# Editing a nanobody against SAB2054

The target is UPF0457 protein SAB2054 from Staphylococcus aureus.

Target sequence: MAMTVKKDNNEVRIQWRVADIKIPTSEIKNITQDQDIHAVPKLDSKDVSRIGSTFGKTNRVIIDTEDHEYIIYTQNDQKVYNELTK

Starting nanobody, numbered sequentially along the chain: EVQLLESGGGEVQPGGSLRLSCAASGFTFSDADMSWYRQAPGKQREWVSTIWSSGSTSYAESVKGRFTISRDNAKNTLYLQMSSLRAEDTAVYYCAKDPEWIDVDEPDDHSWGQGTLVTVKP

In silico complex, binder last:
Amino acid sequence: MAMTVKKDNNEVRIQWRVADIKIPTSEIKNITQDQDIHAVPKLDSKDVSRIGSTFGKTNRVIIDTEDHEYIIYTQNDQKVYNELTK
Amino acid sequence: EVQLLESGGGEVQPGGSLRLSCAASGFTFSDADMSWYRQAPGKQREWVSTIWSSGSTSYAESVKGRFTISRDNAKNTLYLQMSSLRAEDTAVYYCAKDPEWIDVDEPDDHSWGQGTLVTVKP
Repeated sequence: MAMTVKKDNNEVRIQWRVADIKIPTSEIKNITQDQDIHAVPKLDSKDVSRIGSTFGKTNRVIIDTEDHEYIIYTQNDQKVYNELTK
Repeated sequence: EVQLLESGGGEVQPGGSLRLSCAASGFTFSDADMSWYRQAPGKQREWVSTIWSSGSTSYAESVKGRFTISRDNAKNTLYLQMSSLRAEDTAVYYCAKDPEWIDVDEPDDHSWGQGTLVTVKP
């Protein structure tokens, strides 16, 4: 099942399989890309949601909020990043 | 058969202003989210601004405070008012219809216009 994302002024929405994740834009602290999981802060006590298949994919788009980290796995990380940071 | 036709490009002095227009057809304009992008020679196309169907707007940091996006749903027209233009604003400017959903594994989902050239003289 294809993963879809959409950002509007009020929220980021991520849909994948049965998951339907809505993240208010006011809660987003930062959106980043990386290919190296060591970029995660050492004092991370946040809940983490991992969305998407890691089979053959290493690129990530990371949405950071106060108490939750959302990690989107995709080879098209630049496309996703560009859309979510609008 | 989405059709987007940009106009209003041209040459301008640094500090000058231009207004770009994009005439849209082939879809319900008032339901669509619309964007401007630009591409300088030898560079990748970059996002400039979006206006959502709600009327909300967002801007790239490099143009914030200098560019204003707007829409006229009665005329099916998207606008970009550019002011305080700089040499680095020189690019082909593209009108885009944003898709309803971004499929992360598919090619580019936007519909694009042909572009209009903006040249800011050195």

All structures here are computed rather than measured, so read every effect on binding as a prediction.

## 1. Mutant W52D

Problem: Does W52D, in CDR2, cost any predicted binding?

Solution: No, predicted binding holds, and the parent sequence stays unchanged. The tryptophan hydrogen-bonds to the backbone of target K7 and rests against D8, whereas the small aspartate only grazes target N9. Binder D109 and H110 also lose their links to target K79 and E83. The contacts do not explain why these losses are tolerated.

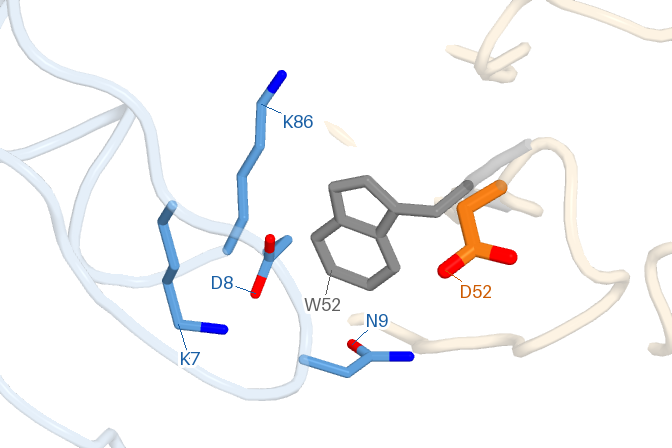
W52D beside target K7, D8, N9 and K86, with the old side chain gray, the new one orange and target residues blue. Each close-up shows one of several predicted models, with close polar atoms joined by dashes; the text counts only contacts that most of the models share.

## 2. Mutant E100Y

Problem: Does E100Y, in CDR3, enhance predicted affinity over the parent sequence?

Solution: No, predicted affinity is diminished, and the edit is dropped. The glutamate hardly reaches target K6, while the tyrosine lies against it and adds a backbone hydrogen bond. However, binder P99 loses its own bond to K6, and binder W52 lets go of target K7 and D8. Accommodating the ring may cost more than it returns.

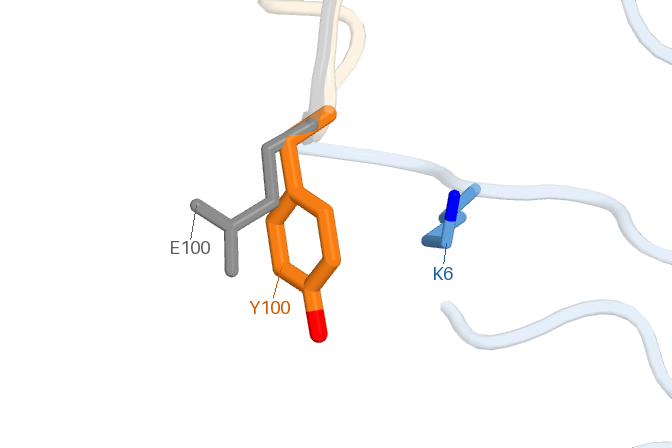
E100Y beside target K6.

## 3. Mutant D33Y, I102K, H110D

Problem: Is a mutant with D33Y in CDR1 and I102K and H110D in CDR3 predicted to bind worse than the parent sequence?

Solution: Yes, far worse, and it is discarded. In the parent sequence, D33 forms a salt bridge with target K6, I102 sits against target V5 and E83, and H110 hydrogen-bonds to E83. The mutant cannot be placed reliably. Removing a charge pair, charging a hydrophobic contact and putting an acid near target E83 could each contribute.

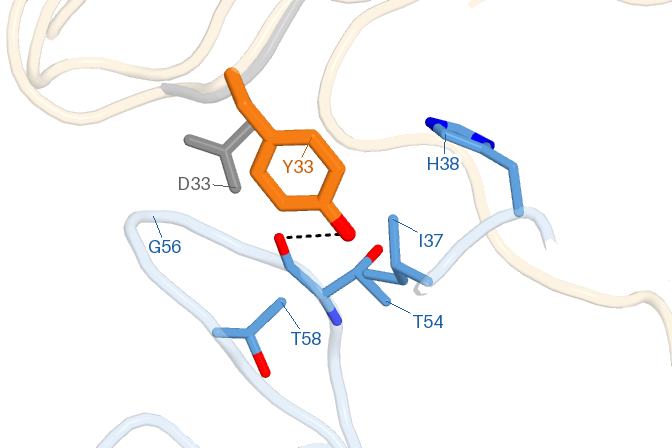
D33Y, with the old binder laid onto the new pose, near target I37, H38, T54, G56 and T58.

## 4. Mutant V104R

Problem: Is V104R, in CDR3, expected to improve or spoil binding?

Solution: It is expected to spoil it, so valine stays. The valine nestles among target M3, V5 and V80, a hydrophobic patch. Arginine keeps the backbone bonds to target M3 and N76 and reaches Y73 and T74, but it leaves V5 and V80 and approaches the positive K57. Poorer packing and charge repulsion are likely costs, as is the loss of the salt bridge from binder D33 to target K6.

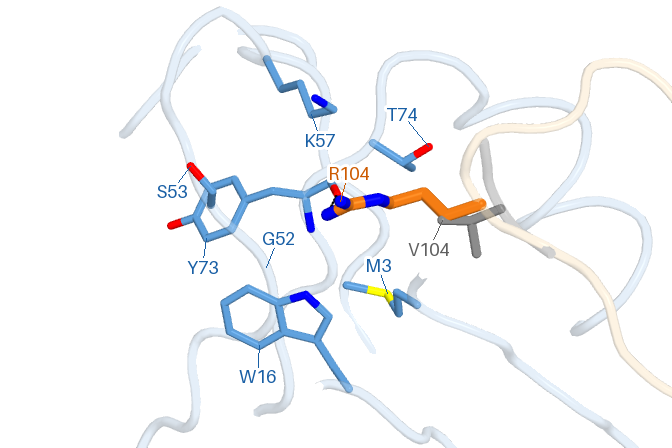
V104R among target residues including M3, K57, Y73 and T74.

## 5. Mutant P99Q, V104L, E106D

Problem: Do the CDR3 edits P99Q, V104L and E106D cost any predicted binding?

Solution: Yes, predicted binding drops, and none is kept. Each position retains its backbone hydrogen bonding, but the longer leucine trades target V5 for T74. Binder I102 also leaves V5, and binder Y37 and H110 lose their bonds to target K86 and E83. The loop may sit less snugly, though no single edit can be blamed.

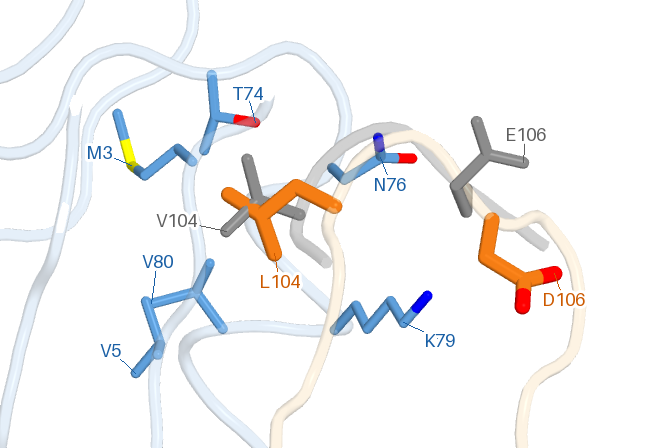
V104L and E106D with target M3, V5, T74, N76, K79 and V80.

## 6. Mutant S54D, P99A, D109N

Problem: Do S54D in CDR2 and P99A and D109N in CDR3 enhance predicted affinity?

Solution: Yes, it is enhanced, and this mutant becomes the parent sequence. Position 54, previously without a steady partner, now brushes target N9. Alanine keeps the backbone bond to target K6, while D109N gives up the salt bridge to target K79. Binder H110 loses its bond to target E83, but binder W52 gains packing against target K86 and binder D105 bonds to target N76. These gains may outweigh the losses, though the credit belongs to the edits as a group.

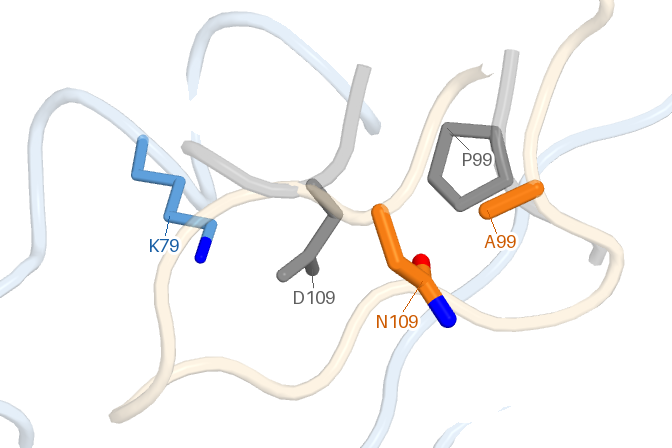
P99A and D109N, with target K79.

## 7. Mutant D31S

Problem: Is the CDR1 mutant D31S predicted to bind worse than the parent sequence?

Solution: No, they are comparable, and the edit is not adopted. Neither aspartate nor serine engages the target steadily, which probably explains the tolerance. Nearby binder D33 loses its salt bridge to target K6 without an evident penalty.

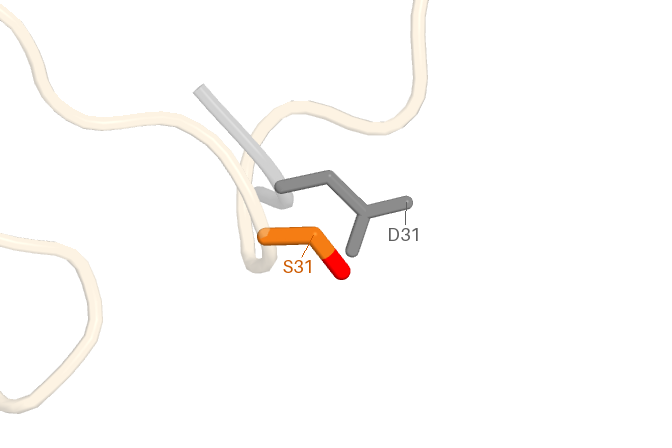
D31S, with no target residue close enough to draw.

## 8. Mutant A99P

Problem: Is A99P, which restores the starting residue in CDR3, expected to improve or spoil binding?

Solution: It is expected to improve it, and the proline joins the parent sequence. Both residues make the same backbone hydrogen bond to target K6, so contacts do not explain the gain. Proline restricts the backbone and may hold the loop in a suitable shape. The earlier improvement therefore seems to come from S54D, D109N or both.

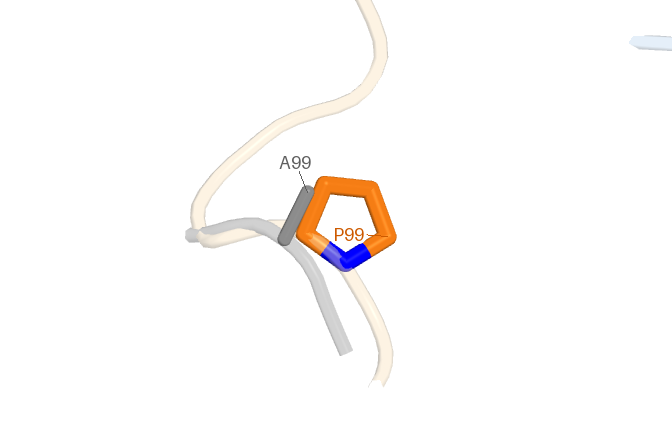
A99P, with no target residue within drawing distance.

## 9. Mutant P99M

Problem: Does P99M, at the same CDR3 position, cost any predicted binding?

Solution: Yes, a great deal, and proline stays. The backbone bond to target K6 survives, but binder D98 loses its salt bridge to target K86, and binder W52 its bond to target K7. Binder W101 shifts from target T4 to V5 and K6. As with alanine, losing the ring may loosen the loop, and the longer methionine may also disturb its neighbors.

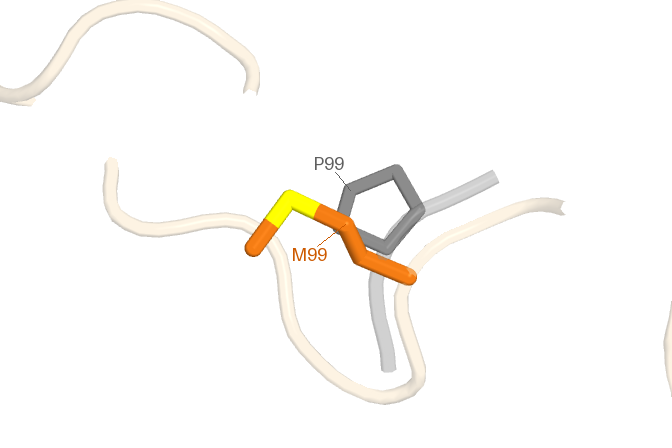
P99M, with no target residue near enough to show.

## 10. Mutant S35D, I102L, D105Y

Problem: Do S35D in CDR1 and I102L and D105Y in CDR3 enhance predicted affinity?

Solution: No, it is greatly diminished, and the parent sequence stands. Beforehand, binder S35 skims target K86, binder I102 lies against target V5, K79 and E83, and binder D105 hydrogen-bonds to target N76. The mutant has no dependable binding geometry, so the effects of altered charge, branching and bulk cannot be separated.

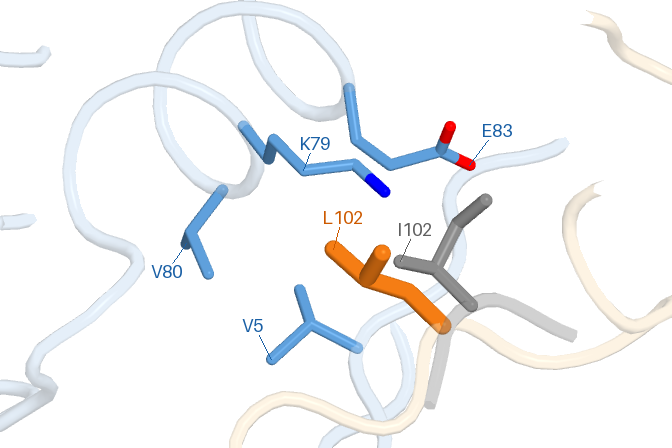
I102L with target V5, K79, V80 and E83.

## 11. Mutant I102L

Problem: Is a mutant with I102L alone predicted to bind worse than the parent sequence?

Solution: Yes, worse, so isoleucine stays. Leucine keeps the backbone pairing with target V5 and the packing against V5, K79 and E83, and binder W101 even gains contact with target K6, R13 and Q15. These contacts do not account for the decline. The beta-branched isoleucine may better suit an extended backbone, at least in this sequence.

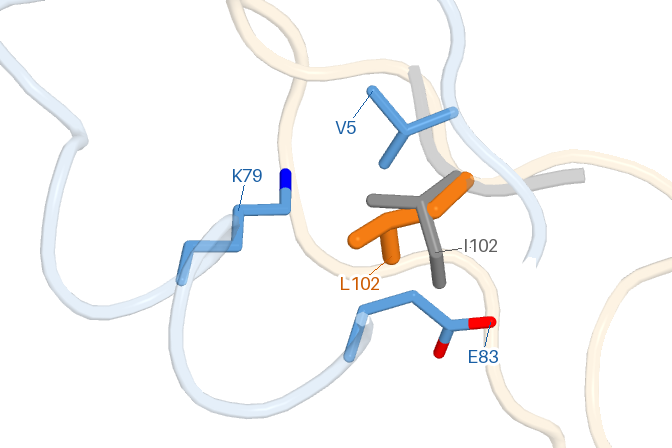
I102L beside target V5, K79 and E83.

## 12. Mutant S56G

Problem: Is S56G, in CDR2, expected to improve or spoil binding?

Solution: It is expected to improve it slightly, and it enters the parent sequence. The serine rests against target N9, which glycine only grazes. In exchange, binder D54 now hydrogen-bonds to N9 and lies against it. Removing the side chain may give the loop the room or flexibility to bring that aspartate to the asparagine's amide.

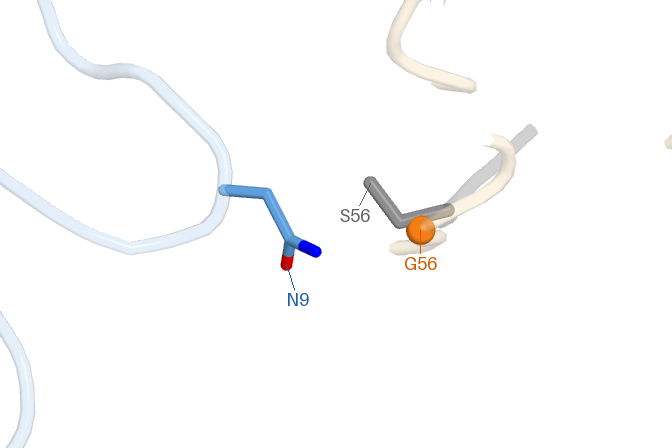
S56G beside target N9.

## 13. Mutant I102L with G56 in place

Problem: Does I102L cost any predicted binding now that the parent sequence carries G56?

Solution: No, predicted binding holds, but without a gain the edit is not kept. Leucine again preserves the contacts with target V5, K79 and E83, and binder W101 makes the same additions as before. Nothing in these contacts explains the different outcome. Any preference for isoleucine appears to depend on context.

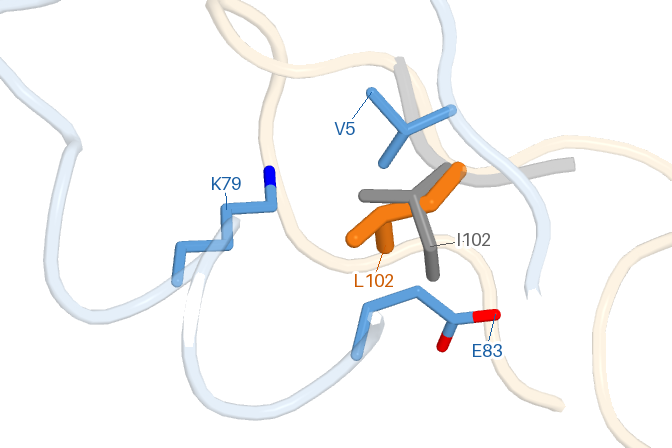
I102L shown with target V5, K79 and E83.

## 14. Mutant G56D, V104F, D105T

Problem: Do G56D in CDR2 and V104F and D105T in CDR3 enhance predicted affinity?

Solution: No, it falls sharply, and all are rejected. No trustworthy arrangement of the complex emerges, leaving only the old contacts as clues. Phenylalanine may overfill the valine's site on target M3, V5 and V80, threonine may miss the bond to target N76, and aspartate may crowd binder D54 beside target N9.

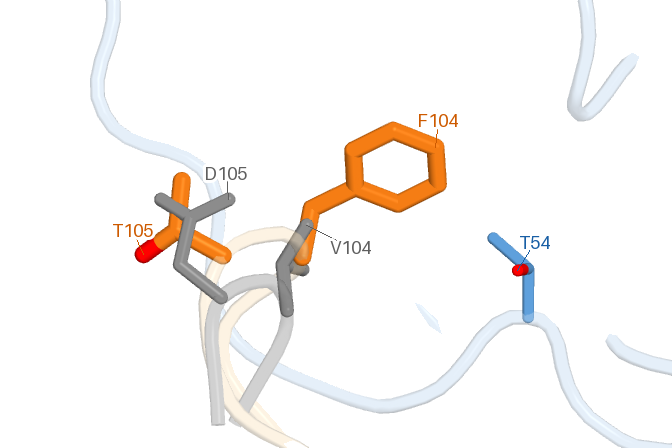
V104F and D105T, with the old binder laid onto the new pose, near target T54.

## 15. Mutant D33Y, D98E, V104R

Problem: Is a mutant with D33Y in CDR1 and D98E and V104R in CDR3 predicted to bind worse than the parent sequence?

Solution: Yes, far worse, and it is set aside. The edits alter the aspartates that pair with target K6 and K86, along with the valine on the hydrophobic patch. The mutant's placement is too uncertain to read new contacts. V104R is unfavorable alone in an earlier parent sequence and probably contributes, while disturbed salt bridges may add to the damage.

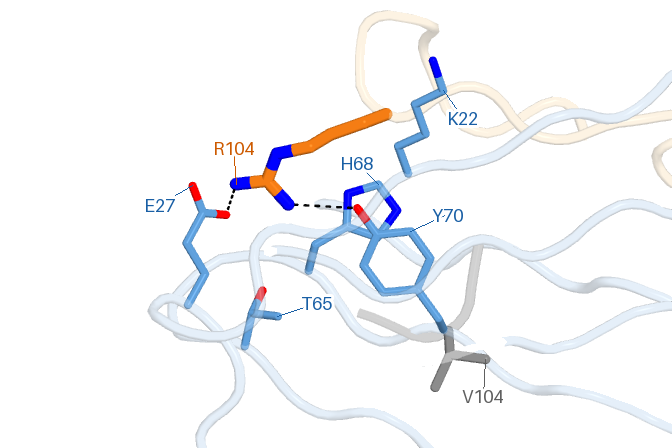
V104R, with the old binder laid onto the new pose, near target K22, E27, T65, H68 and Y70.

## 16. Mutant W101G, V104S, D105W

Problem: Are the CDR3 edits W101G, V104S and D105W expected to improve or spoil binding?

Solution: They are expected to spoil it badly, and none is carried forward. Glycine removes the ring that rests on target T4, serine offers a polar group in place of the valine on target M3, V5 and V80, and bulky tryptophan replaces the partner of target N76. Any of these could matter, but the modelled complex is too doubtful to tell.

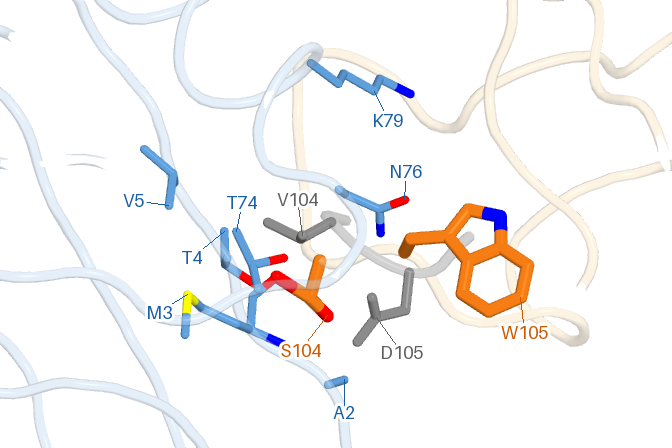
V104S and D105W with target A2, M3, T4, V5, T74, N76 and K79.

## The resulting design

The best design overall is mutant 12, which carries S54D, S56G and D109N. It is predicted to bind far better than the starting nanobody, and its interface is modelled with confidence.

Final sequence: EVQLLESGGGEVQPGGSLRLSCAASGFTFSDADMSWYRQAPGKQREWVSTIWSDGGTSYAESVKGRFTISRDNAKNTLYLQMSSLRAEDTAVYYCAKDPEWIDVDEPDNHSWGQGTLVTVKP

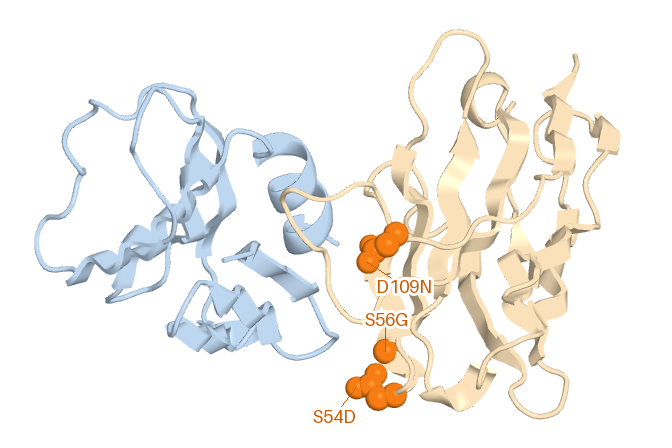
The whole final complex, with the target pale blue, the binder pale orange and side chains that differ from the start as orange spheres.

The predictions favor a CDR3 that pairs its backbone with target V5 and M3 through binder positions 102 and 104. Both suit compact hydrophobic side chains: valine at 104, and isoleucine at 102, where leucine at best ties. Proline is preferred at 99, probably for loop shape.

Around this core, the favored design keeps the acidic D33 and D98 opposite target K6 and K86, with the binder's aromatic Y37, W47 and W52 also meeting K86, although W52D is tolerated in the starting sequence. Aspartates at binder 54 and 105 hydrogen-bond to target N9 and N76, the former apparently helped by glycine at 56.

The predictions argue against arginine at 104, tyrosine at 100, and alanine or methionine at 99. They also disfavor every tested combination that changes 102 or 104 along with other positions.